# Redesigning an antibody against a Vibrio integrase domain

The target was an integrase arm-type DNA-binding domain-containing protein from Vibrio, possibly just one domain of it. Its site combined a strand surface rich in lysine and arginine with a neighbouring helix bearing tyrosine, methionine and glutamate. The binder was an antibody Fv.

Target: MAKRITDATIKALEIRDKEYTFTVDENLQLRLRPKRSSKGKGTKAWQFKYRHPVTRKITKISMGTYPSLRLAAAKLEAAEYRKQMAEAYRSKTFQRK

Starting antibody: VH: EVKLEESGGGLVQPGGSMKLSCVASGITFRYFLMSWVRQSPEKGLEWVAEINPPTPSAATHYAASVKGRFTISRDDSKSSVYLQMNNLRPEDTGIYYCTTRDFLDFTVEYWGQGTSLTVSS VL: DIVLTQSPASLAVSLGQRATISCRASESVRDDDDDLLNWFQQRPGQPPKLLIYAADTLESGVPARFSGSGSGTDFSLNIHPMEEDDTAMYFCQQDDDIPYTFGGGTKLEIK

This is the structural model for those sequences.
Amino acid sequence: MAKRITDATIKALEIRDKEYTFTVDENLQLRLRPKRSSKGKGTKAWQFKYRHPVTRKITKISMGTYPSLRLAAAKLEAAEYRKQMAEAYRSKTFQRK
Amino acid sequence: EVKLEESGGGLVQPGGSMKLSCVASGITFRYFLMSWVRQSPEKGLEWVAEINPPTPSAATHYAASVKGRFTISRDDSKSSVYLQMNNLRPEDTGIYYCTTRDFLDFTVEYWGQGTSLTVSS
Amino acid sequence: DIVLTQSPASLAVSLGQRATISCRASESVRDDDDDLLNWFQQRPGQPPKLLIYAADTLESGVPARFSGSGSGTDFSLNIHPMEEDDTAMYFCQQDDDIPYTFGGGTKLEIK
Repeated sequence: MAKRITDATIKALEIRDKEYTFTVDENLQLRLRPKRSSKGKGTKAWQFKYRHPVTRKITKISMGTYPSLRLAAAKLEAAEYRKQMAEAYRSKTFQRK
Repeated sequence: EVKLEESGGGLVQPGGSMKLSCVASGITFRYFLMSWVRQSPEKGLEWVAEINPPTPSAATHYAASVKGRFTISRDDSKSSVYLQMNNLRPEDTGIYYCTTRDFLDFTVEYWGQGTSLTVSS
Repeated sequence: DIVLTQSPASLAVSLGQRATISCRASESVRDDDDDLLNWFQQRPGQPPKLLIYAADTLESGVPARFSGSGSGTDFSLNIHPMEEDDTAMYFCQQDDDIPYTFGGGTKLEIK
């Protein structure tokens, strides 16, 4: 059975000494950043990540941080970015020439 | 042709406020992330703030040195991005560039000519 | 923050020769198979202009005499042959994570 990623899953993700990423959904990842000072808590930052359909290079957009942006809202925002990406790609492809 | 035109810079006293504007042409503005980058002799080039495309939300991001004092905003009907700067300090002195990123590729390559801000008594 | 250290701070190169500028990142800027490291040129009195993105890919309209190489934390910009119009400041920048940080710059001149 495939494991479901829940908001509790995100909350439980450990802040480590080194930065790491955790893939949550299509094009949606969480970047976990370490504390930068003794007073810091580290951060869990949402990123929309995709491979450019023409250049094939990785492109990323920052979306905000957990828990200010929780899992369900992050997934909805990622779905909207996917929609806009598809729409913009069709427009650019048809405007060649 | 893509053009970014900044305005609103000038001389201001410490503790003062200033609002910068940038008008974009030659792009489909709603697909672009807009950013401010500043340059000074002492600190070089520094990314300041960025605002995401308006849909689903125009999320904002700030450098630690300006968070709480600066506010980035956009008006897509005017193809414009703004930087409201409050509680200005001498360290905020520099040339402020408006820049773009298309969320589909690396578009930070569009830069305005910059507007100069001097924070001095 | 990812710190970018450029070397040298200043470089003089004879017309027609090769100029090489280095950029070292305090953390890897690699994501999957891509290195998220850019190079900018800034001529006196002008804004920065993007030359190279993703470490090795020339921006549209940039002459082939510019090239980028490196991966992970160590990167280089090469200019060959050096031309008079190449006198400028050169900056590396990472766009792997915010804040997007810049190198301190390298002043390139004709010897």

Every structure and binding outcome here came from a model, not from a measurement. Numbering is sequential along each chain, and residues not marked heavy-chain or light-chain belong to the target. Each round was compared with the incumbent, the best design so far.

## Round 1

Heavy-chain Thr55Pro and Pro56Thr swapped neighbours in CDR-H2. The threonine had touched Glu80 and Gln84, and the proline Glu77, Glu80 and Tyr81. The swap was predicted to be detrimental to binding. The new threonine hydrogen-bonded to Tyr81, but a backbone bond to Gln84 and some helix packing vanished, possibly because moving the rigid proline reshaped the loop.

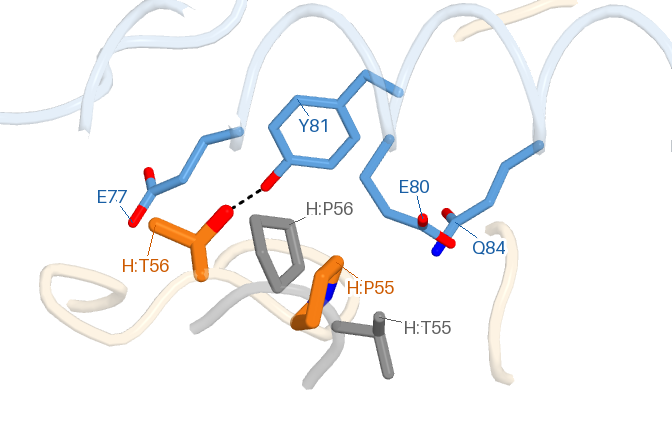
Heavy-chain Thr55Pro and Pro56Thr near Glu80 and Tyr81, with old side chains gray, new ones orange and target residues blue. The close-ups each come from a single predicted structure, whose polar contacts are dashed; only those that persist from model to model count as bonds in the text.

## Round 2

Heavy-chain Leu33Asp (CDR-H1) and Leu104Met (CDR-H3) replaced leucines lying against Ile61 and against Tyr50, Met85 and Ala88, respectively. Predicted affinity fell far below the incumbent's. No reliable pose emerged, though a charge beside nonpolar Ile61 was a plausible cause.

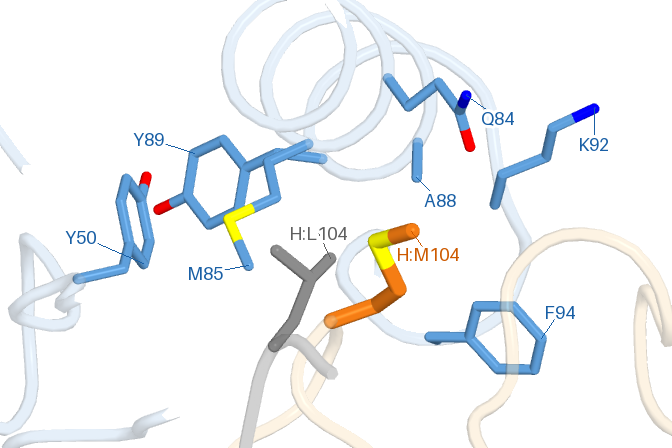
Heavy-chain Leu104Met near Tyr50, Met85 and Ala88.

## Round 3

Heavy-chain Leu33Ala and Leu104Tyr revisited those leucines. With both in place, the modelled binder plausibly bound worse. Tyrosine hydrogen-bonded to Gln84 but left Tyr50, and alanine seemed too short to reach Ile61.

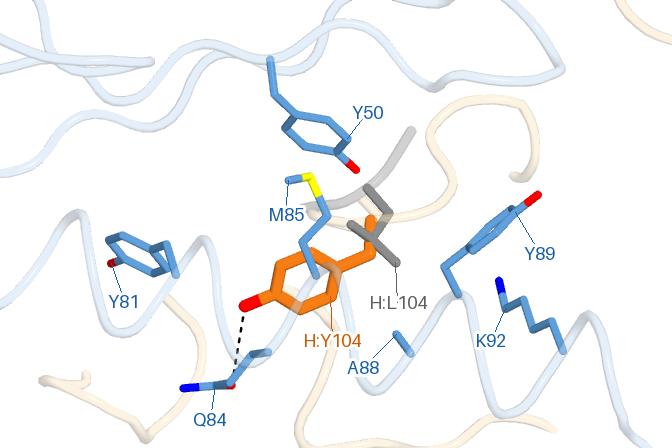
Heavy-chain Leu104Tyr near Tyr50, Gln84 and Met85.

## Round 4

Heavy-chain Leu104Ser accompanied light-chain Ile98Leu, at a CDR-L3 position that grazed Arg33 and Ser62. The pair was predicted to harm binding. The new leucine remained peripheral. Serine gained a backbone bond to His52 but gave up Tyr50 and Met85, suggesting too little nonpolar surface.

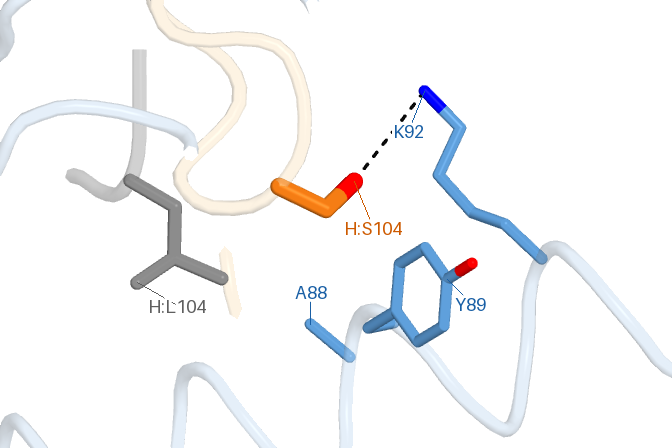
Heavy-chain Leu104Ser near Ala88 and Tyr89, with the old binder laid onto the new pose.

## Round 5

Heavy-chain Asn52His altered a CDR-H2 hydrogen bond partner of the Ser62 backbone, while light-chain Asp31Glu lengthened a CDR-L1 acid paired with Lys49 and Lys60. A large loss of affinity was predicted. The complex could not be modelled confidently, leaving the cause unresolved.

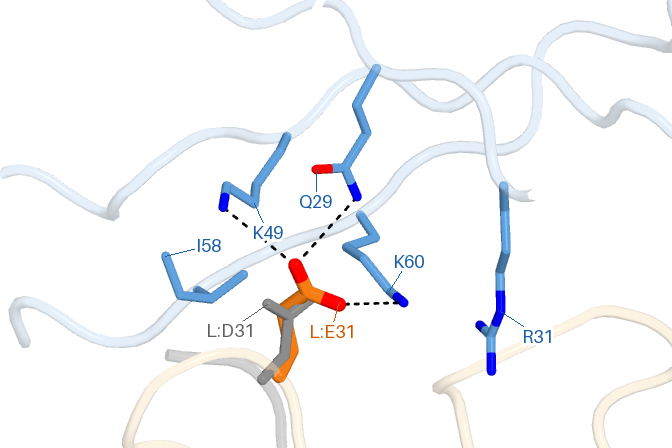
Light-chain Asp31Glu near Lys49 and Lys60.

## Round 6

Heavy-chain Thr55Leu, beside Glu80, came with light-chain Asp97Trp, which removed an acid paired with Arg33 but close to Glu19. Modelled binding was about the same. Leucine kept the backbone bond to Gln84. Tryptophan lay across Arg31, Arg33, Ala45 and Gln47, perhaps making up for the lost salt bridge.

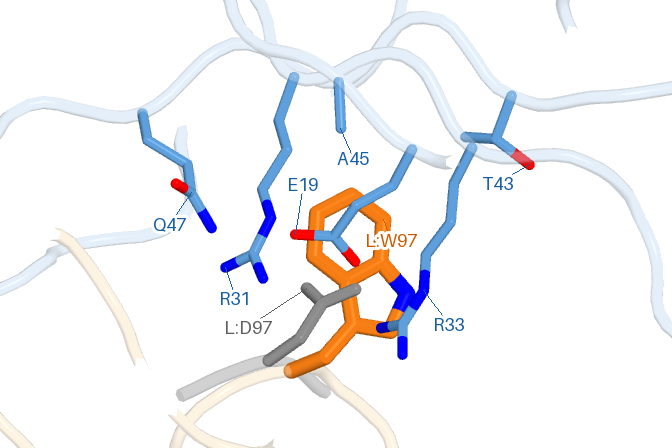
Light-chain Asp97Trp near Arg31, Arg33 and Gln47.

## Round 7

Heavy-chain Leu104Trp enlarged the residue against Tyr50 and Met85, and light-chain Glu27Phe removed a CDR-L1 acid near Glu19. Together they were predicted to be neutral. Tryptophan kept the leucine's partners and added Tyr81, while phenylalanine hardly reached the target. There was apparently room for bulk, but no clear reward.

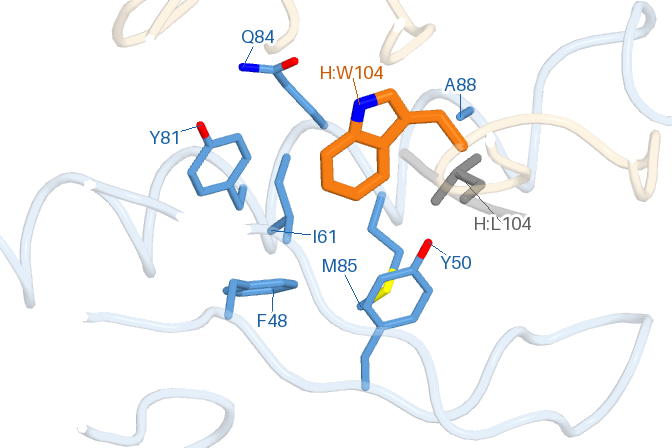
Heavy-chain Leu104Trp near Tyr50, Tyr81 and Met85.

## Round 8

Heavy-chain Pro56Ile replaced the proline against the helix, and light-chain Ile98His changed the residue skimming Ser62. Predicted affinity dropped. Isoleucine reached Phe48, Ile61 and Met63, and histidine bonded to Ser62. However, the antibody shifted and lost hydrogen bonds to the Ser62 and Ile58 backbones, which may have outweighed those gains.

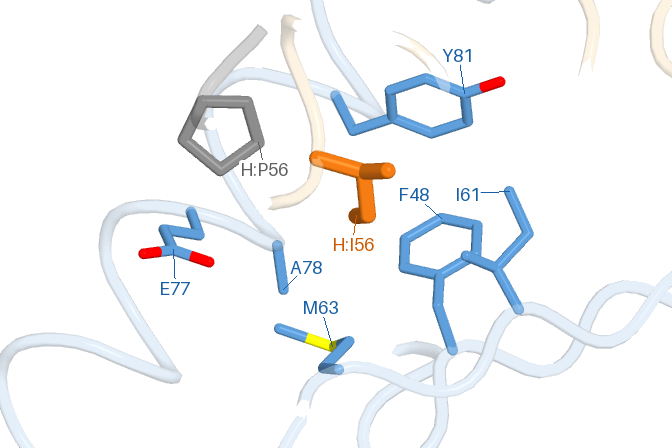
Heavy-chain Pro56Ile near Phe48, Ile61 and Tyr81, with the old binder laid onto the new pose.

## Round 9

Heavy-chain Leu104Phe, facing Tyr50 and Met85, was paired with light-chain Asp31Ser, at the acid bridging Lys49 and Lys60. The modelled binder plausibly bound about as well. Phenylalanine settled among Phe48, Tyr50, Tyr81 and Met85, possibly offsetting the salt bridges that serine could not make.

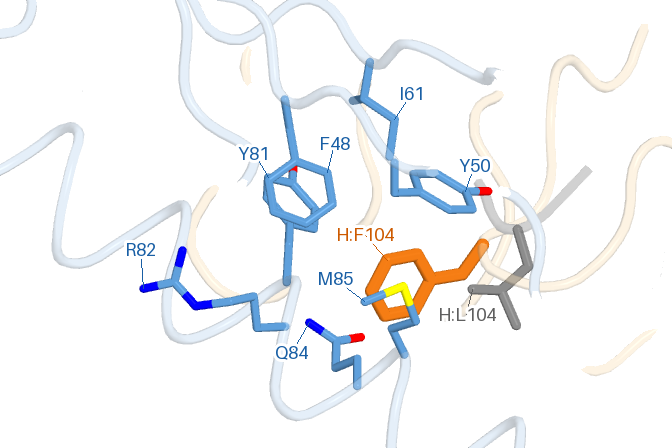
Heavy-chain Leu104Phe near Phe48, Tyr50 and Tyr81.

## Round 10

Heavy-chain Pro53Ile and Pro56Gln removed two CDR-H2 prolines, one brushing Tyr81 and the other resting on the helix. This was predicted to be highly detrimental. No trustworthy pose was found; the loop may have needed their rigidity.

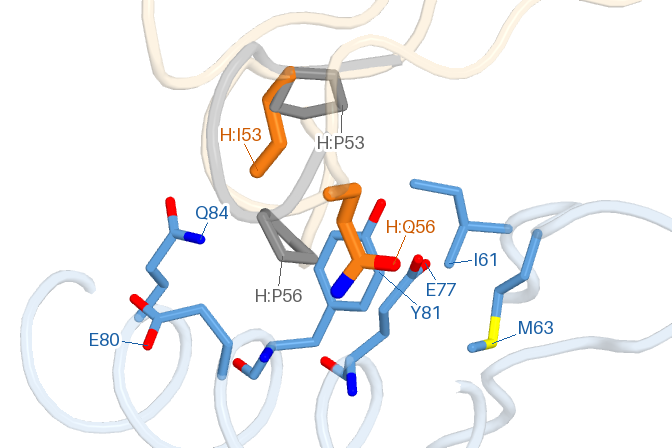
Heavy-chain Pro53Ile and Pro56Gln near Glu80 and Tyr81, with the variant laid onto the earlier pose.

## Round 11

Heavy-chain Leu33Gln and Leu104Thr put polar residues at the Ile61 and Tyr50 contacts. Predicted affinity stayed level with the incumbent's. Glutamine only grazed Ile61, while threonine made a backbone bond to His52 and touched Met85, Ala88 and Tyr89. Its methyl group perhaps preserved packing that serine could not.

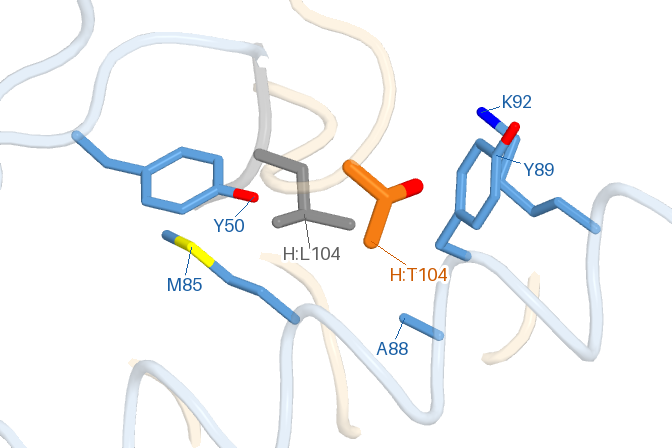
Heavy-chain Leu104Thr near Met85, Ala88 and Tyr89.

## Round 12

Heavy-chain Asp102Phe and Asp105Pro replaced CDR-H3 acids that had paired with Lys92 and touched His52, respectively. The modelled binder plausibly bound better and became the incumbent. Phenylalanine lay against Lys57 with a backbone bond to Thr59, and proline met Tyr50. Nonpolar packing may have been worth more than the salt bridge, though neither substitution was tested alone.

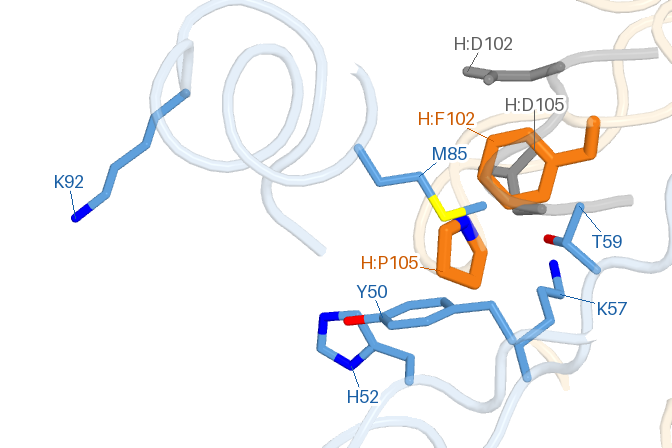
Heavy-chain Asp102Phe and Asp105Pro near Tyr50, Lys57 and Thr59.

## Round 13

Light-chain Asp31Gln neutralized the partner of Lys49 and Lys60, while light-chain Glu59Asp shortened a CDR-L2 acid paired with Lys57. The pair was predicted to be detrimental. The Lys57 bridge survived, but glutamine's hydrogen bonds to Gln47 and Lys49 probably did not repay the lost charge pairing.

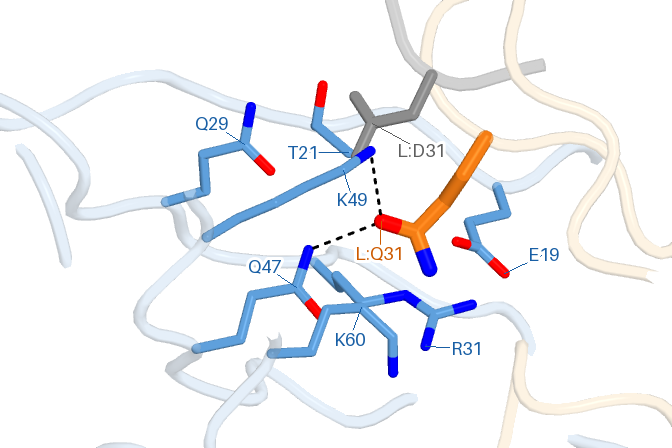
Light-chain Asp31Gln near Gln47, Lys49 and Lys60.

## Round 14

Heavy-chain Pro105Asp restored the original acid in place of the proline on Tyr50, and light-chain Ile98Leu again varied the residue near Ser62. Predicted affinity rose, and both were carried forward. The pose shifted, aspartate returned to His52, and CDR-H1 engaged Glu87. Leucine still made little contact, so the gain may have come from the overall repositioning.

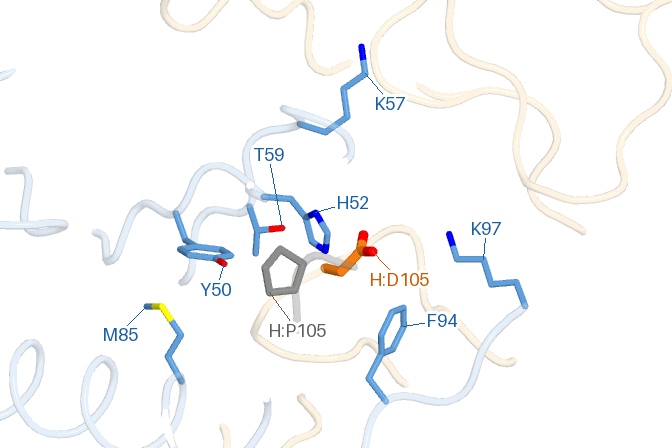
Heavy-chain Pro105Asp near Tyr50 and His52.

## Round 15

In CDR-H3, heavy-chain Phe106Pro replaced a residue against Thr59 and Lys60, and heavy-chain Thr107Ser changed one with no stable contact. The modelled binder plausibly bound better, making it the incumbent. Proline lay along Lys57, Ile58 and Thr59, serine stayed clear, and CDR-H2 gained packing on Ile61. A stiffer CDR-H3 may have helped seat the antibody.

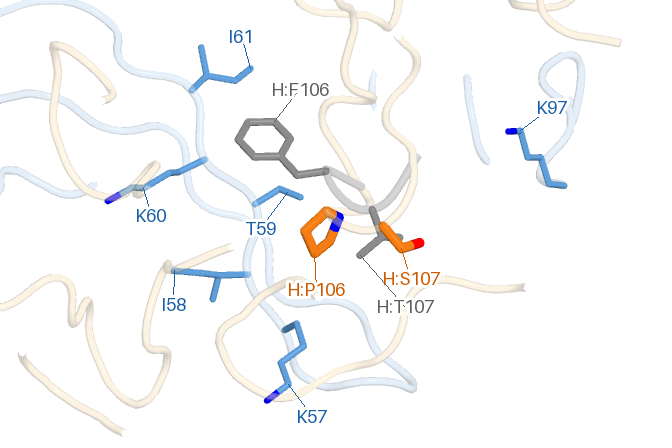
Heavy-chain Phe106Pro and Thr107Ser near Lys57, Ile58 and Thr59.

## Round 16

Heavy-chain Phe102Asp removed a ring that by now rested on Phe94, and light-chain Leu36Phe enlarged a CDR-L1 residue against Ile58 and Lys60. The pair was predicted to be severely detrimental. The Lys92 salt bridge returned and the new phenylalanine kept the leucine's partners, but the pose moved and contacts with Tyr81 were lost. Lost aromatic packing or added bulk could have been responsible.

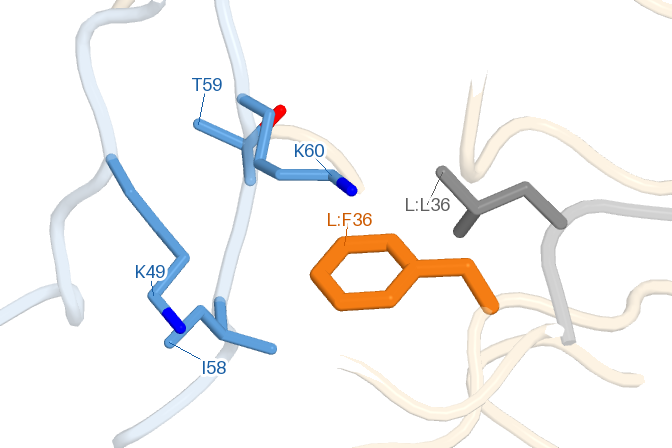
Light-chain Leu36Phe near Ile58 and Lys60.

## Round 17

Light-chain Asp31Gln removed an acid now bridging Arg31, Lys49 and Lys60, while light-chain Tyr53His changed a framework residue against Lys57. A loss of affinity was predicted. Histidine kept that contact and bonded to the Ile58 backbone. Glutamine again traded salt bridges for hydrogen bonds, probably a poor exchange on this basic surface.

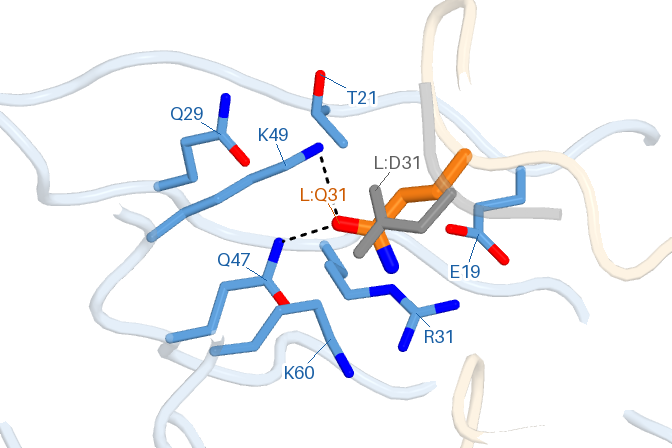
Light-chain Asp31Gln near Arg31, Lys49 and Lys60.

## Round 18

Heavy-chain Tyr31Thr shrank a CDR-H1 residue covering Gln84, Glu87 and Ala88, and light-chain Glu27Asp shortened an acid now paired with Arg36. The modelled binder plausibly bound worse. The salt bridge held, but threonine lost touch with the helix, the likelier cause.

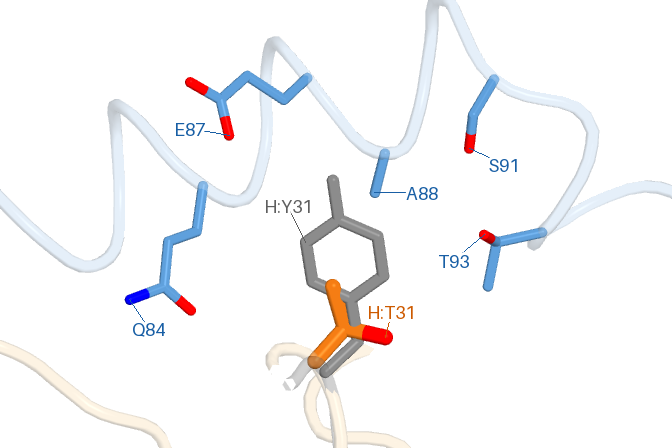
Heavy-chain Tyr31Thr near Gln84, Glu87 and Ala88.

## The final design

The best design came from round 15, with a confidently modelled interface and far better predicted binding than the start. It carried heavy-chain Asp102Phe, Phe106Pro and Thr107Ser, plus light-chain Ile98Leu.

Final antibody: VH: EVKLEESGGGLVQPGGSMKLSCVASGITFRYFLMSWVRQSPEKGLEWVAEINPPTPSAATHYAASVKGRFTISRDDSKSSVYLQMNNLRPEDTGIYYCTTRFFLDPSVEYWGQGTSLTVSS VL: DIVLTQSPASLAVSLGQRATISCRASESVRDDDDDLLNWFQQRPGQPPKLLIYAADTLESGVPARFSGSGSGTDFSLNIHPMEEDDTAMYFCQQDDDLPYTFGGGTKLEIK

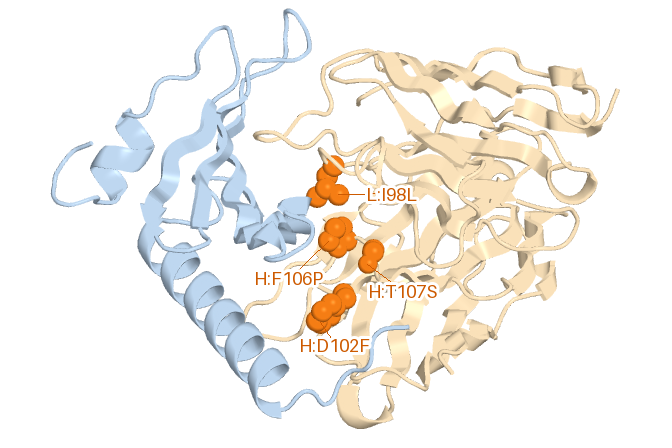
The final complex, with the target pale blue, the binder pale orange and side chains differing from the start as orange spheres.

## What this target wants

Substitutions came in pairs, so preferences at single positions were inferences. The predictions favored a largely nonpolar heavy-chain surface: Tyr31 on the helix, Leu33 and Phe103 against target Ile61, an aromatic at 102 near target Phe94, and Pro106 along the strand. Heavy-chain position 104 tolerated leucine, phenylalanine, tryptophan or threonine, all of which reached target Met85.

The basic strand surface was best met by light-chain acids, notably Asp31, Asp32, Asp34 and Asp96, although a neutral residue at light-chain 31 or 97 could break even in some pairings.

The predictions argued against replacing heavy-chain Pro53 or Pro56, shrinking heavy-chain Tyr31, placing aspartate or alanine at heavy-chain 33, and using glutamine at light-chain 31. They also disfavored the pair that altered heavy-chain Asn52, a partner of the target's Ser62 backbone.